The starting design is an antibody Fv that the modelling cannot place with confidence on its target, methionyl-tRNA formyltransferase from Aeromonas.

Target sequence: MSDSNENGFKQIMPADGWYFRHETAQQNGEFVLYRLAAWALTHDGKVIGLVAANFQDQRPQRLITVPPVAGVYKHADDLNIHEKDYLRERRLTSAFVD

Starting design: VH: EVQLVESGGSVVQPGRALRLSCAASGITGTALMDYWVRQAPGKGLEWLGVIILIDGPIYYADSVKGRFTISRDNSKNTLYLQMNSLRIEDTAVYYCAKALQDDENLYGRTDVWGQGTTVTVSS VL: QSVLTQPRSVSGSPGQSVTISCTGTSSDIGNYNYVSWYQQHPGKAPKFMIYDVSTRASGVPDRFSGSKSGNTASLIISGLQAEDEADYYCSSYTSSGHEVFGGGTQLTVL

Here is the predicted structure of the unmutated complex.
């Protein structure tokens, strides 16, 4: 199968400085940011974000899609002060950020 | 083959607490979300809450927020639902589910559900 | 928690097609493409059938298809078979990250 490597997607592309943001609480406006490791082009022409995630204690990290929840892609240049503060805190404690 | 098995359902009185477990085996692919859904007798499905990714946020439906807590023990591949201050309207079959990203098709997705465990809250 | 609107029941004869509708709002189905469909036989857990409006889950026959228009999603089952007799639920994620289900539709195969 000459194109078996394309069963998941047509192309993976760099995603420097991109995040997926979604709100986690309707009333409080709380959010999370997921840093993209790559963009992926699907066979039906959609572009989706991929994030790097740890699977158990094993390395290396795995690429997975952003969670299937409502959200928006944001570039680092477009983050507000609260989103920048979020990243600063998470840099100390979470695999979701570098 | 991925399998999820819920356990811990029983008959309890209102006001009591109960902890459900969901043991996962045969996992292939990467978990995007782990979540709980319940179904009251003769009723439809009601989403209860979710853990996103391995260390992402946990959040809940308004109907159970403050009373139910979702947690996970990754070393045992087990998801938990701690239910406090149980009410008669919490009587339902409780399902755990896992949204998995396909290893071979990265935009492909499969949700696997357990068989359910029955919680009955009655005086 | 809001509920997506589905007809209480639909029926069809073997070999025919049926459509099950699922109506929400712009806060869920209208603005997002996260509609899923589940099949539930009596006494069994729901089975994941369709996600992202129209994508069939692995192992689901191609006679099951999904679509949406505006705030309404549809599950189309063609070539009805006796084993298709079940309850069908739609779901959608919302702008707040919660998931909402439809009330369910009982499909009878005559």
């Amino acid at each position: 199968m000459s194109d078996s490597n394309e069963n998941g997607f047509k192309q993976i592309m760099p995603a420097d400085g991109w995040y997926f943001r979604h709100e986690t609480a309707q009333q409080n406006g709380e959010f999370v940011l997921y840093r993209l490791a790559a963009w992926a082009l699907t066979h039906d022409g959609k572009v989706i974000g991929l994030v790097a995630a740890n699977f158990q204690d094993q390395r290396p990290q795995r690429l997975i899609t952003v969670p299937p929840v409502a959200g928006v892609y944001k570039h680092a240049d477009d983050l507000n002060i609260h989103e920048k503060d979020y990243l600063r805190e998470r840099r100390l404690t979470s695999a979701f950020v570098d | 083959e991925v399998q999820l098995v819920e356990s811990g359902g029983s008959v309890v009185q209102p006001g009591r607490a109960l902890r459900l477990s969901c043991a996962a085996s045969g996992i292939t692919g990467t978990a995007l979300m782990d979540y709980w859904v319940r179904q009251a007798p003769g009723k439809g499905l009601e989403w209860l809450g979710v853990i996103i990714l391995i260390d992402g946020p946990i959040y809940y439906a308004d109907s159970v927020k403050g009373r139910f807590t979702i947690s996970r023990d990754n070393s045992k591949n087990t998801l938990y639902l701690q239910m406090n201050s149980l009410r008669i309207e919490d009587t339902a079959v409780y399902y755990c589910a896992k949204a998995l990203q396909d290893d071979e098709n990265l935009y492909g997705r499969t949700d696997v559900w357990g068989q359910g465990t029955t919680v009955t809250v009655s005086s | 928690q809001s509920v997506l609107t589905q007809p209480r029941s639909v029926s069809g004869s073997p070999g025919q097609s049926v459509t099950i509708s699922c109506t929400g709002t712009s806060s869920d189905i209208g603005n997002y493409n996260y509609v899923s469909w589940y099949q539930q036989h009596p006494g069994k857990a729901p089975k994941f059938m369709i996600y992202d409006v129209s994508t069939r889950a692995s192992g689901v026959p191609d006679r099951f298809s999904g679509s949406k228009s505006g705030n309404t999603a549809s599950l189309i089952i063609s070539g009805l078979q006796a084993e298709d007799e079940a309850d069908y639920y739609c779901s959608s994620y919302t702008s707040s990250g919660h998931e909402v289900f439809g009330g369910g539709t009982q499909l009878t195969v005559l």

Residues are numbered sequentially along each chain, not by an antibody scheme. All structures and effects on binding are computed estimates, not measurements. Each step is compared with the reference, the best design so far.

Heavy-chain D103 and L106, in CDR-H3, begin without reliable contacts. If we introduce D103V/L106H, should we expect the binder to improve?

Prediction: Yes, a large improvement is expected, and this becomes the reference. V103 rests against target R62, L63 and I64, and H106 against target N7. An uncharged valine plausibly suits that partly hydrophobic strand better than aspartate, though this step cannot separate the two changes.

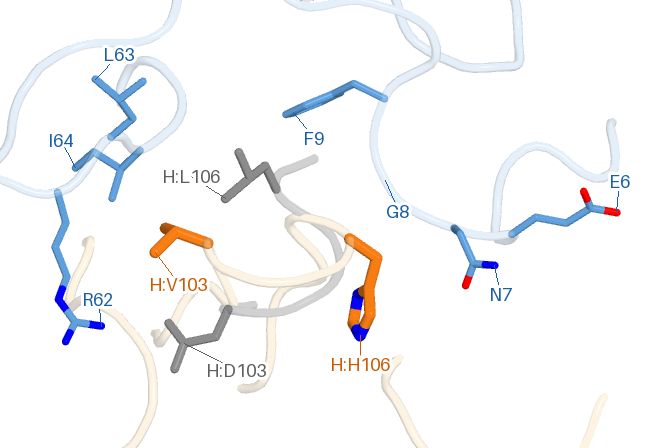
Heavy-chain D103V/L106H near target N7 and R62 to I64, with old side chains gray, new ones orange and target residues blue. Only one of the repeated predictions is pictured each time, with dashes for its possible hydrogen bonds; the text goes by what most predictions agree on, which may be fewer bonds.

Heavy-chain L53, in CDR-H2, lies against target Y34 and P67. Light-chain Y93, in CDR-L3, contacts target V69 and A70 and hydrogen-bonds to the A70 backbone. Does L53W/Y93F gain or lose affinity?

Prediction: It loses a great deal of predicted affinity, and the reference stands. The binder no longer has a dependable placement. Crowding by tryptophan, loss of the tyrosine hydroxyl, or both could be responsible.

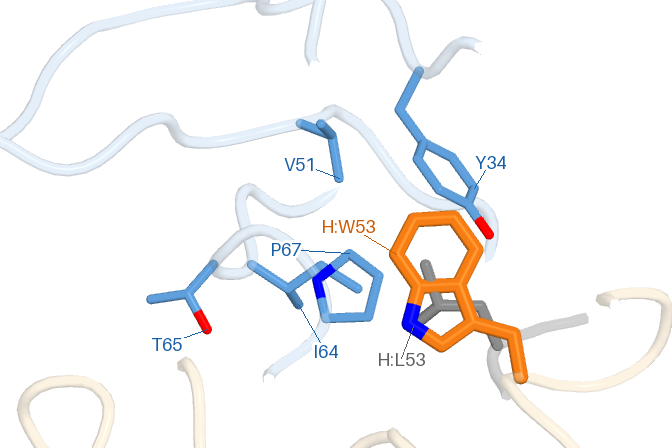
Heavy-chain L53W with target Y34, I64 and P67.

Heavy-chain Q101, in CDR-H3, sits against target T65 and hydrogen-bonds to its backbone and side chain. How does binding shift, if at all, with Q101E?

Prediction: Modelled binding shifts sharply downward, so Q101 stays. The pose becomes uncertain. Glutamate has a similar shape but adds charge and lacks the amide's hydrogen-bond donor, which this site probably needs.

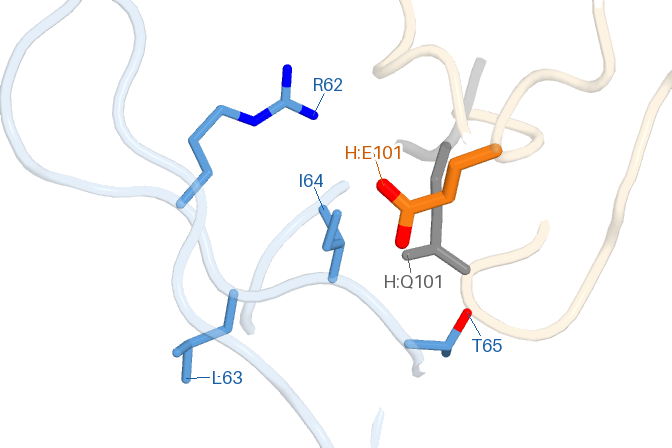
Heavy-chain Q101E with target R62 to T65.

Light-chain G97, in CDR-L3, only grazes target A25. Should we expect G97N to boost binding?

Prediction: Yes, a boost is predicted, and the change joins the reference. N97 meets target H22 and hydrogen-bonds to the backbone of target E23. This polar anchor apparently outweighs the loss of contacts from heavy-chain P57 to target V32 and heavy-chain Y59 to target A25.

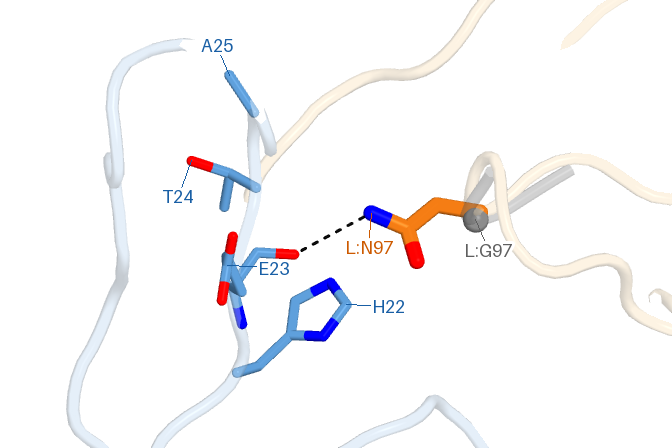
Light-chain G97N with target H22 to A25.

Heavy-chain I54, in CDR-H2, leans on target N54 and F55, while heavy-chain H106 now just brushes target N5 and E6. In what direction, if any, does I54N/H106K move binding?

Prediction: Computed binding stays about level, and the reference is kept. The new asparagine scarcely reaches target N54, while the lysine contacts target N7 and forms a backbone-to-backbone hydrogen bond with target G8. Gains and losses may cancel.

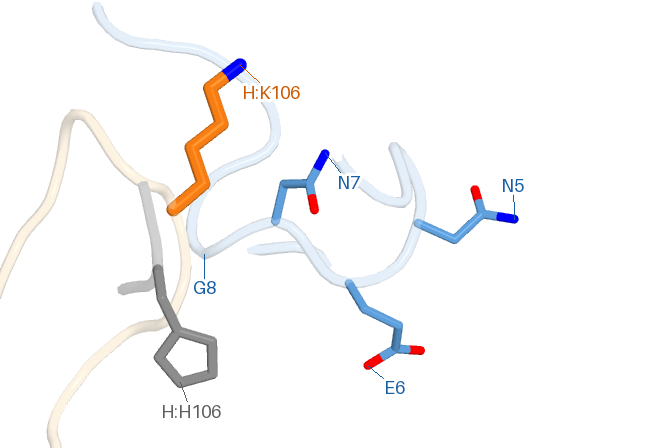
Heavy-chain H106K with target N5 to G8.

Heavy-chain I52, in CDR-H2, touches target P67, and light-chain N97 engages target H22 and E23. Would you expect I52V/N97R to loosen the binder's hold?

Prediction: Yes, the modelled hold loosens greatly, and neither change is kept. V52 still reaches target P67, but R97 finds no lasting partner, and light-chain Y93 loses its hydrogen bond to target A70. The missing light-chain bonds are a likely cause, although the smaller valine may contribute.

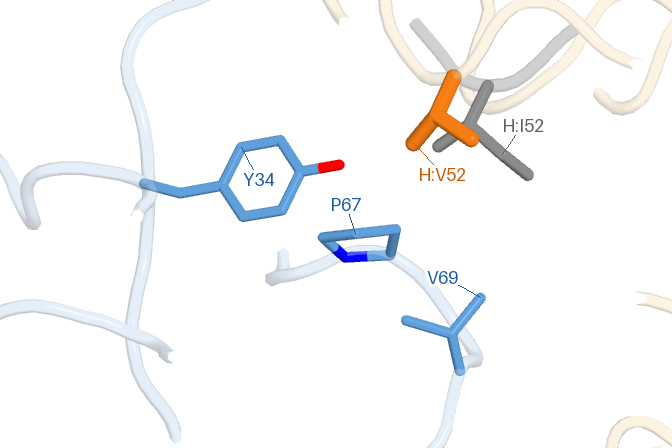
Heavy-chain I52V with target Y34, P67 and V69.

Heavy-chain H106 lies at the fringe of target N5 and E6. If we restore leucine with H106L, should we expect the binder to improve?

Prediction: No meaningful change is expected, so H106 remains. Leucine settles against target F9, and heavy-chain G29, L53 and N105 pick up contacts without net benefit. Histidine being dispensable here suggests that heavy-chain D103V supplies most of the first step's gain.

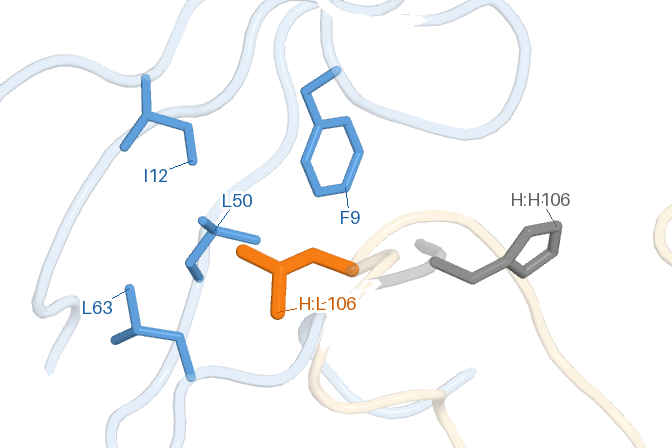
Heavy-chain H106L with target F9, I12, L50 and L63, the old binder overlaid on the new pose.

In CDR-H2, heavy-chain I54 contacts target N54 and F55, and heavy-chain P57 contacts target T24. Does I54R/P57L gain or lose affinity?

Prediction: Neither; predicted affinity is roughly conserved, and the reference stands. R54 lies along target N54 and Q56 and hydrogen-bonds to the former's backbone, while L57 only skims target H22, T24, V32 and Y34. Looser packing around target T24 may offset the new bond.

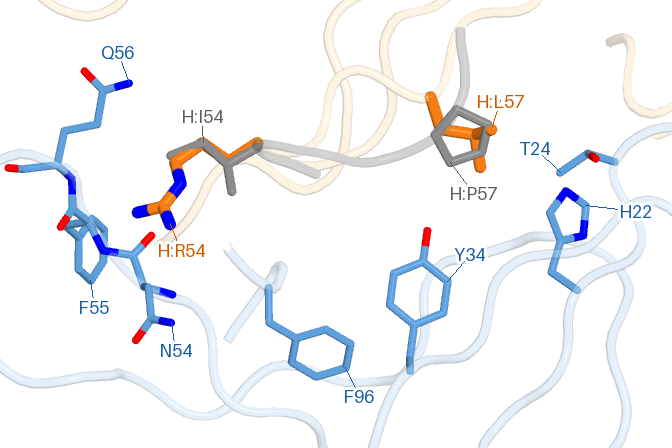
Heavy-chain I54R/P57L with target T24, Y34 and N54 to Q56.

Heavy-chain P57 rests on target T24, and light-chain Y93 contacts target V69 and hydrogen-bonds to target A70. How does binding shift, if at all, with P57Y/Y93F?

Prediction: Computed binding shifts downward, and the pair is dropped. Y57 contacts target T24 and V32, and F93 contacts target P68 to A70 without the hydrogen bond. The binder moves, taking heavy-chain L53 off target Y34 and P67. Both steps containing Y93F decline, which implicates the hydroxyl without isolating it.

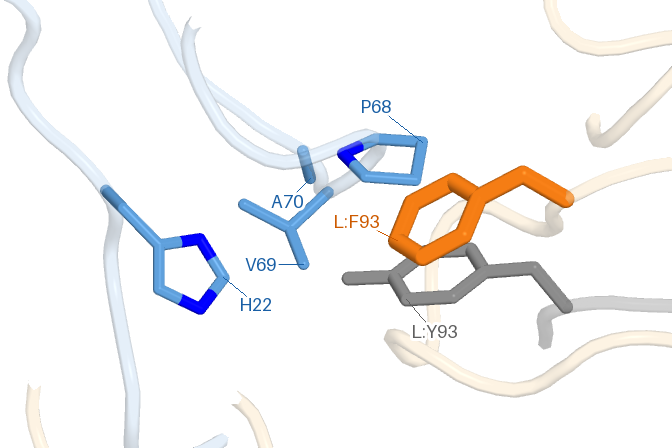
Light-chain Y93F with target H22 and P68 to A70.

Light-chain Y32, in CDR-L1, makes only glancing contact with target A70. Should we expect Y32S to boost binding?

Prediction: No, a large decline is expected, so Y32 stays. Serine makes no stable contact, and light-chain Y93 loses both its packing and its hydrogen bond with target A70. The Y32 ring may brace its neighbours, mattering more than its direct contact suggests.

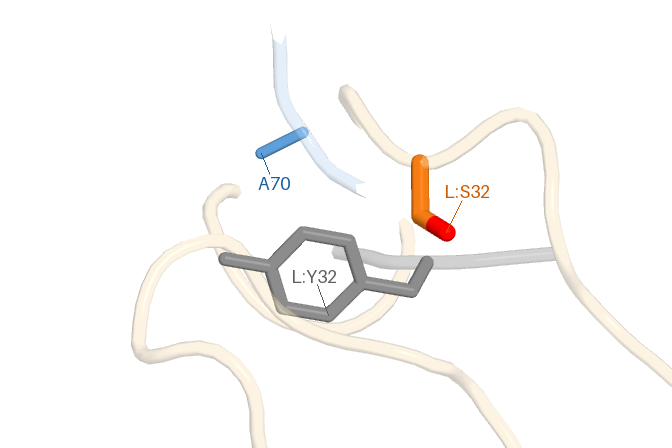
Light-chain Y32S with target A70.

Heavy-chain Y107, in CDR-H3, presses against target G8 and F9. In what direction, if any, does Y107I move binding?

Prediction: Modelled binding moves upward, giving a new reference. I107 only brushes target N7 to F9, but the binder repositions. Heavy-chain T30, L32 and P57 gain contacts with target R62, P67 and V32 respectively, while heavy-chain L53, I54 and Y59 give up others. Removing the ring may let the whole interface seat better.

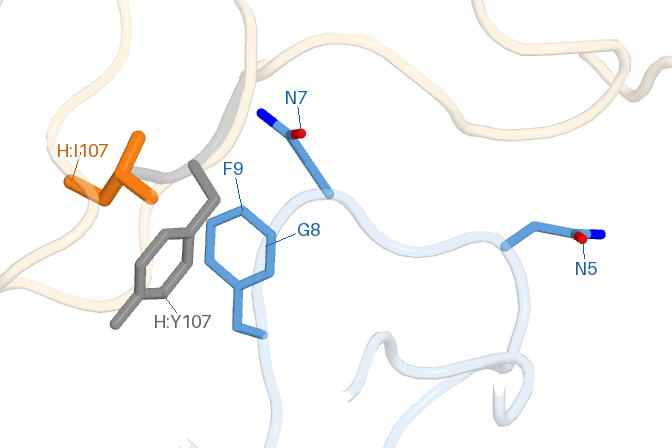
Heavy-chain Y107I with target N5 and N7 to F9.

Heavy-chain D55, in CDR-H2, hardly reaches target R90. Would you expect D55E to loosen the binder's hold?

Prediction: No, the predicted hold is essentially unchanged, and D55 is retained. The longer glutamate forms a salt bridge with target R90 and contacts target V32 and Y34. These added contacts do not explain the flat outcome.

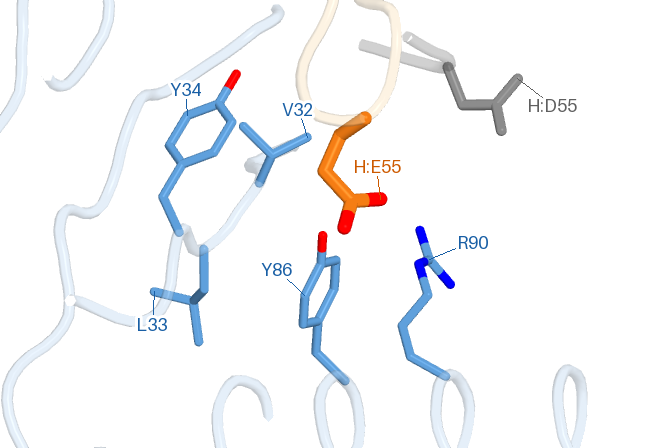
Heavy-chain D55E with target V32, Y34 and R90, the old binder overlaid on the new pose.

Heavy-chain I107 lightly touches target N7 to F9. If we introduce I107F, should we expect the binder to improve?

Prediction: No, a decline is expected, and I107 stays. Phenylalanine nestles against target F9 and I12, but the pose moves, separating heavy-chain T30 from target R62 and heavy-chain L32 from target P67 and P68. As with tyrosine, a ring here seems to buy local packing at the expense of CDR-H1.

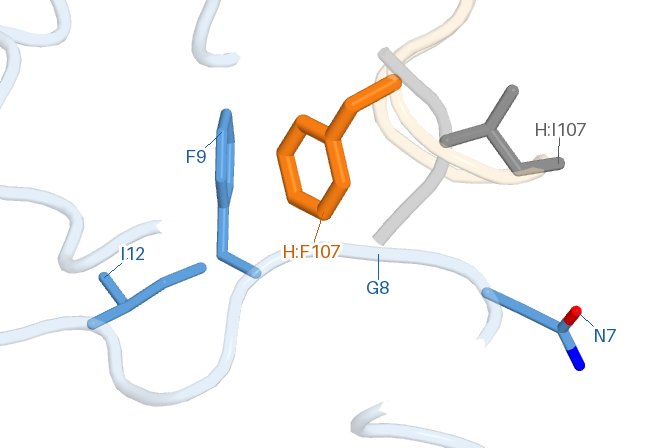
Heavy-chain I107F with target N7 to F9 and I12.

Heavy-chain G56, in CDR-H2, has no consistent partner on the target. Does G56E gain or lose affinity?

Prediction: Neither; computed affinity is about the same, and the reference is kept. Glutamate grazes target V32 and Y34, while heavy-chain P57 loses target V32. The position is probably too peripheral to matter much.

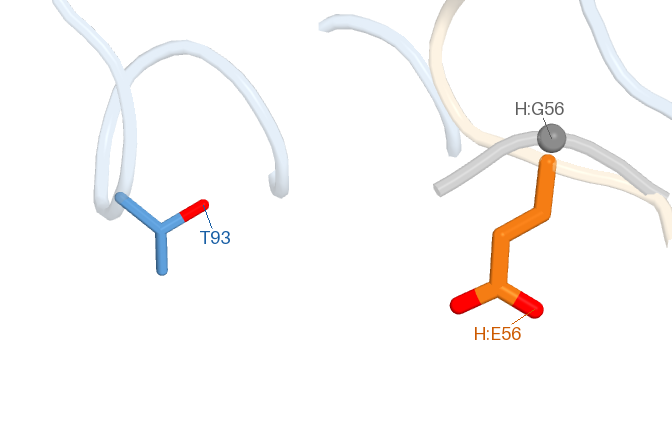
Heavy-chain G56E with target T93.

Heavy-chain G108, in CDR-H3, skims target N7 to F9. How does binding shift, if at all, with G108D?

Prediction: Modelled binding shifts downward, so G108 stays. Aspartate finds no stable partner. Heavy-chain Q101 and V103 gain contacts with target I64 and L63, but heavy-chain T30 and L32 lose theirs with target R62, P67 and P68. Glycine may permit a loop shape that keeps CDR-H1 engaged.

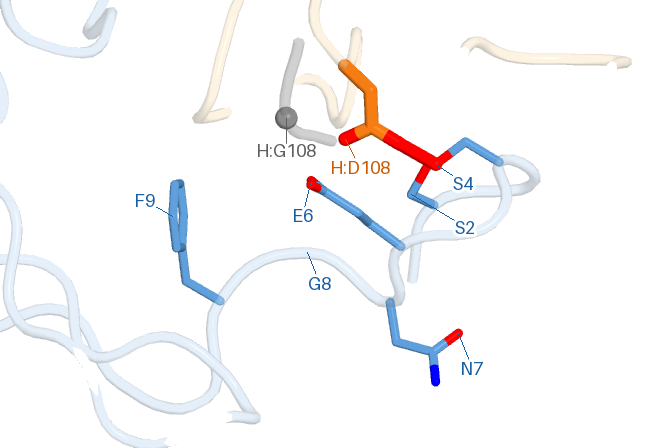
Heavy-chain G108D with target E6 to F9.

The best design overall carries heavy-chain D103V/L106H/Y107I and light-chain G97N. It is predicted to bind far better than the start, with a confidently modelled interface.

Final design: VH: EVQLVESGGSVVQPGRALRLSCAASGITGTALMDYWVRQAPGKGLEWLGVIILIDGPIYYADSVKGRFTISRDNSKNTLYLQMNSLRIEDTAVYYCAKALQDVENHIGRTDVWGQGTTVTVSS VL: QSVLTQPRSVSGSPGQSVTISCTGTSSDIGNYNYVSWYQQHPGKAPKFMIYDVSTRASGVPDRFSGSKSGNTASLIISGLQAEDEADYYCSSYTSSNHEVFGGGTQLTVL

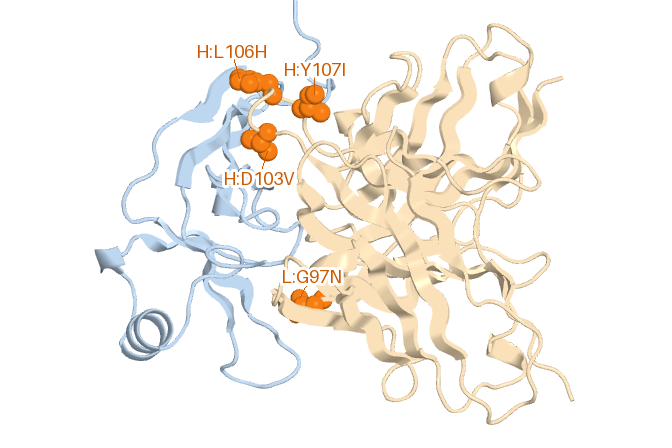
The final complex, with the target pale blue, the binder pale orange and side chains that differ from the start as orange spheres.

The predictions favor a binder that grips the target strand from R62 to T65 with CDR-H3. That means a compact hydrophobic residue at heavy-chain 103 and an amide at heavy-chain 101, with heavy-chain D102 and E104 forming salt bridges to target R62. Isoleucine at heavy-chain 107 and glycine at 108 appear to let heavy-chain T30 and L32 reach target R62 and P67. The predictions also favor tyrosines at light-chain 32 and 93 around target A70, and asparagine at light-chain 97 to bond with the backbone of target E23.

They disfavor acids at heavy-chain 101 and 108, aromatic rings at heavy-chain 107, and serine at light-chain 32. Heavy-chain I52V, L53W and P57Y and light-chain Y93F and N97R are suspect, though tested only in pairs. The changes tried at heavy-chain 54 to 56, and the later swaps at heavy-chain 106, bring no predicted gain, so an added contact is worth judging by what happens across the rest of the interface.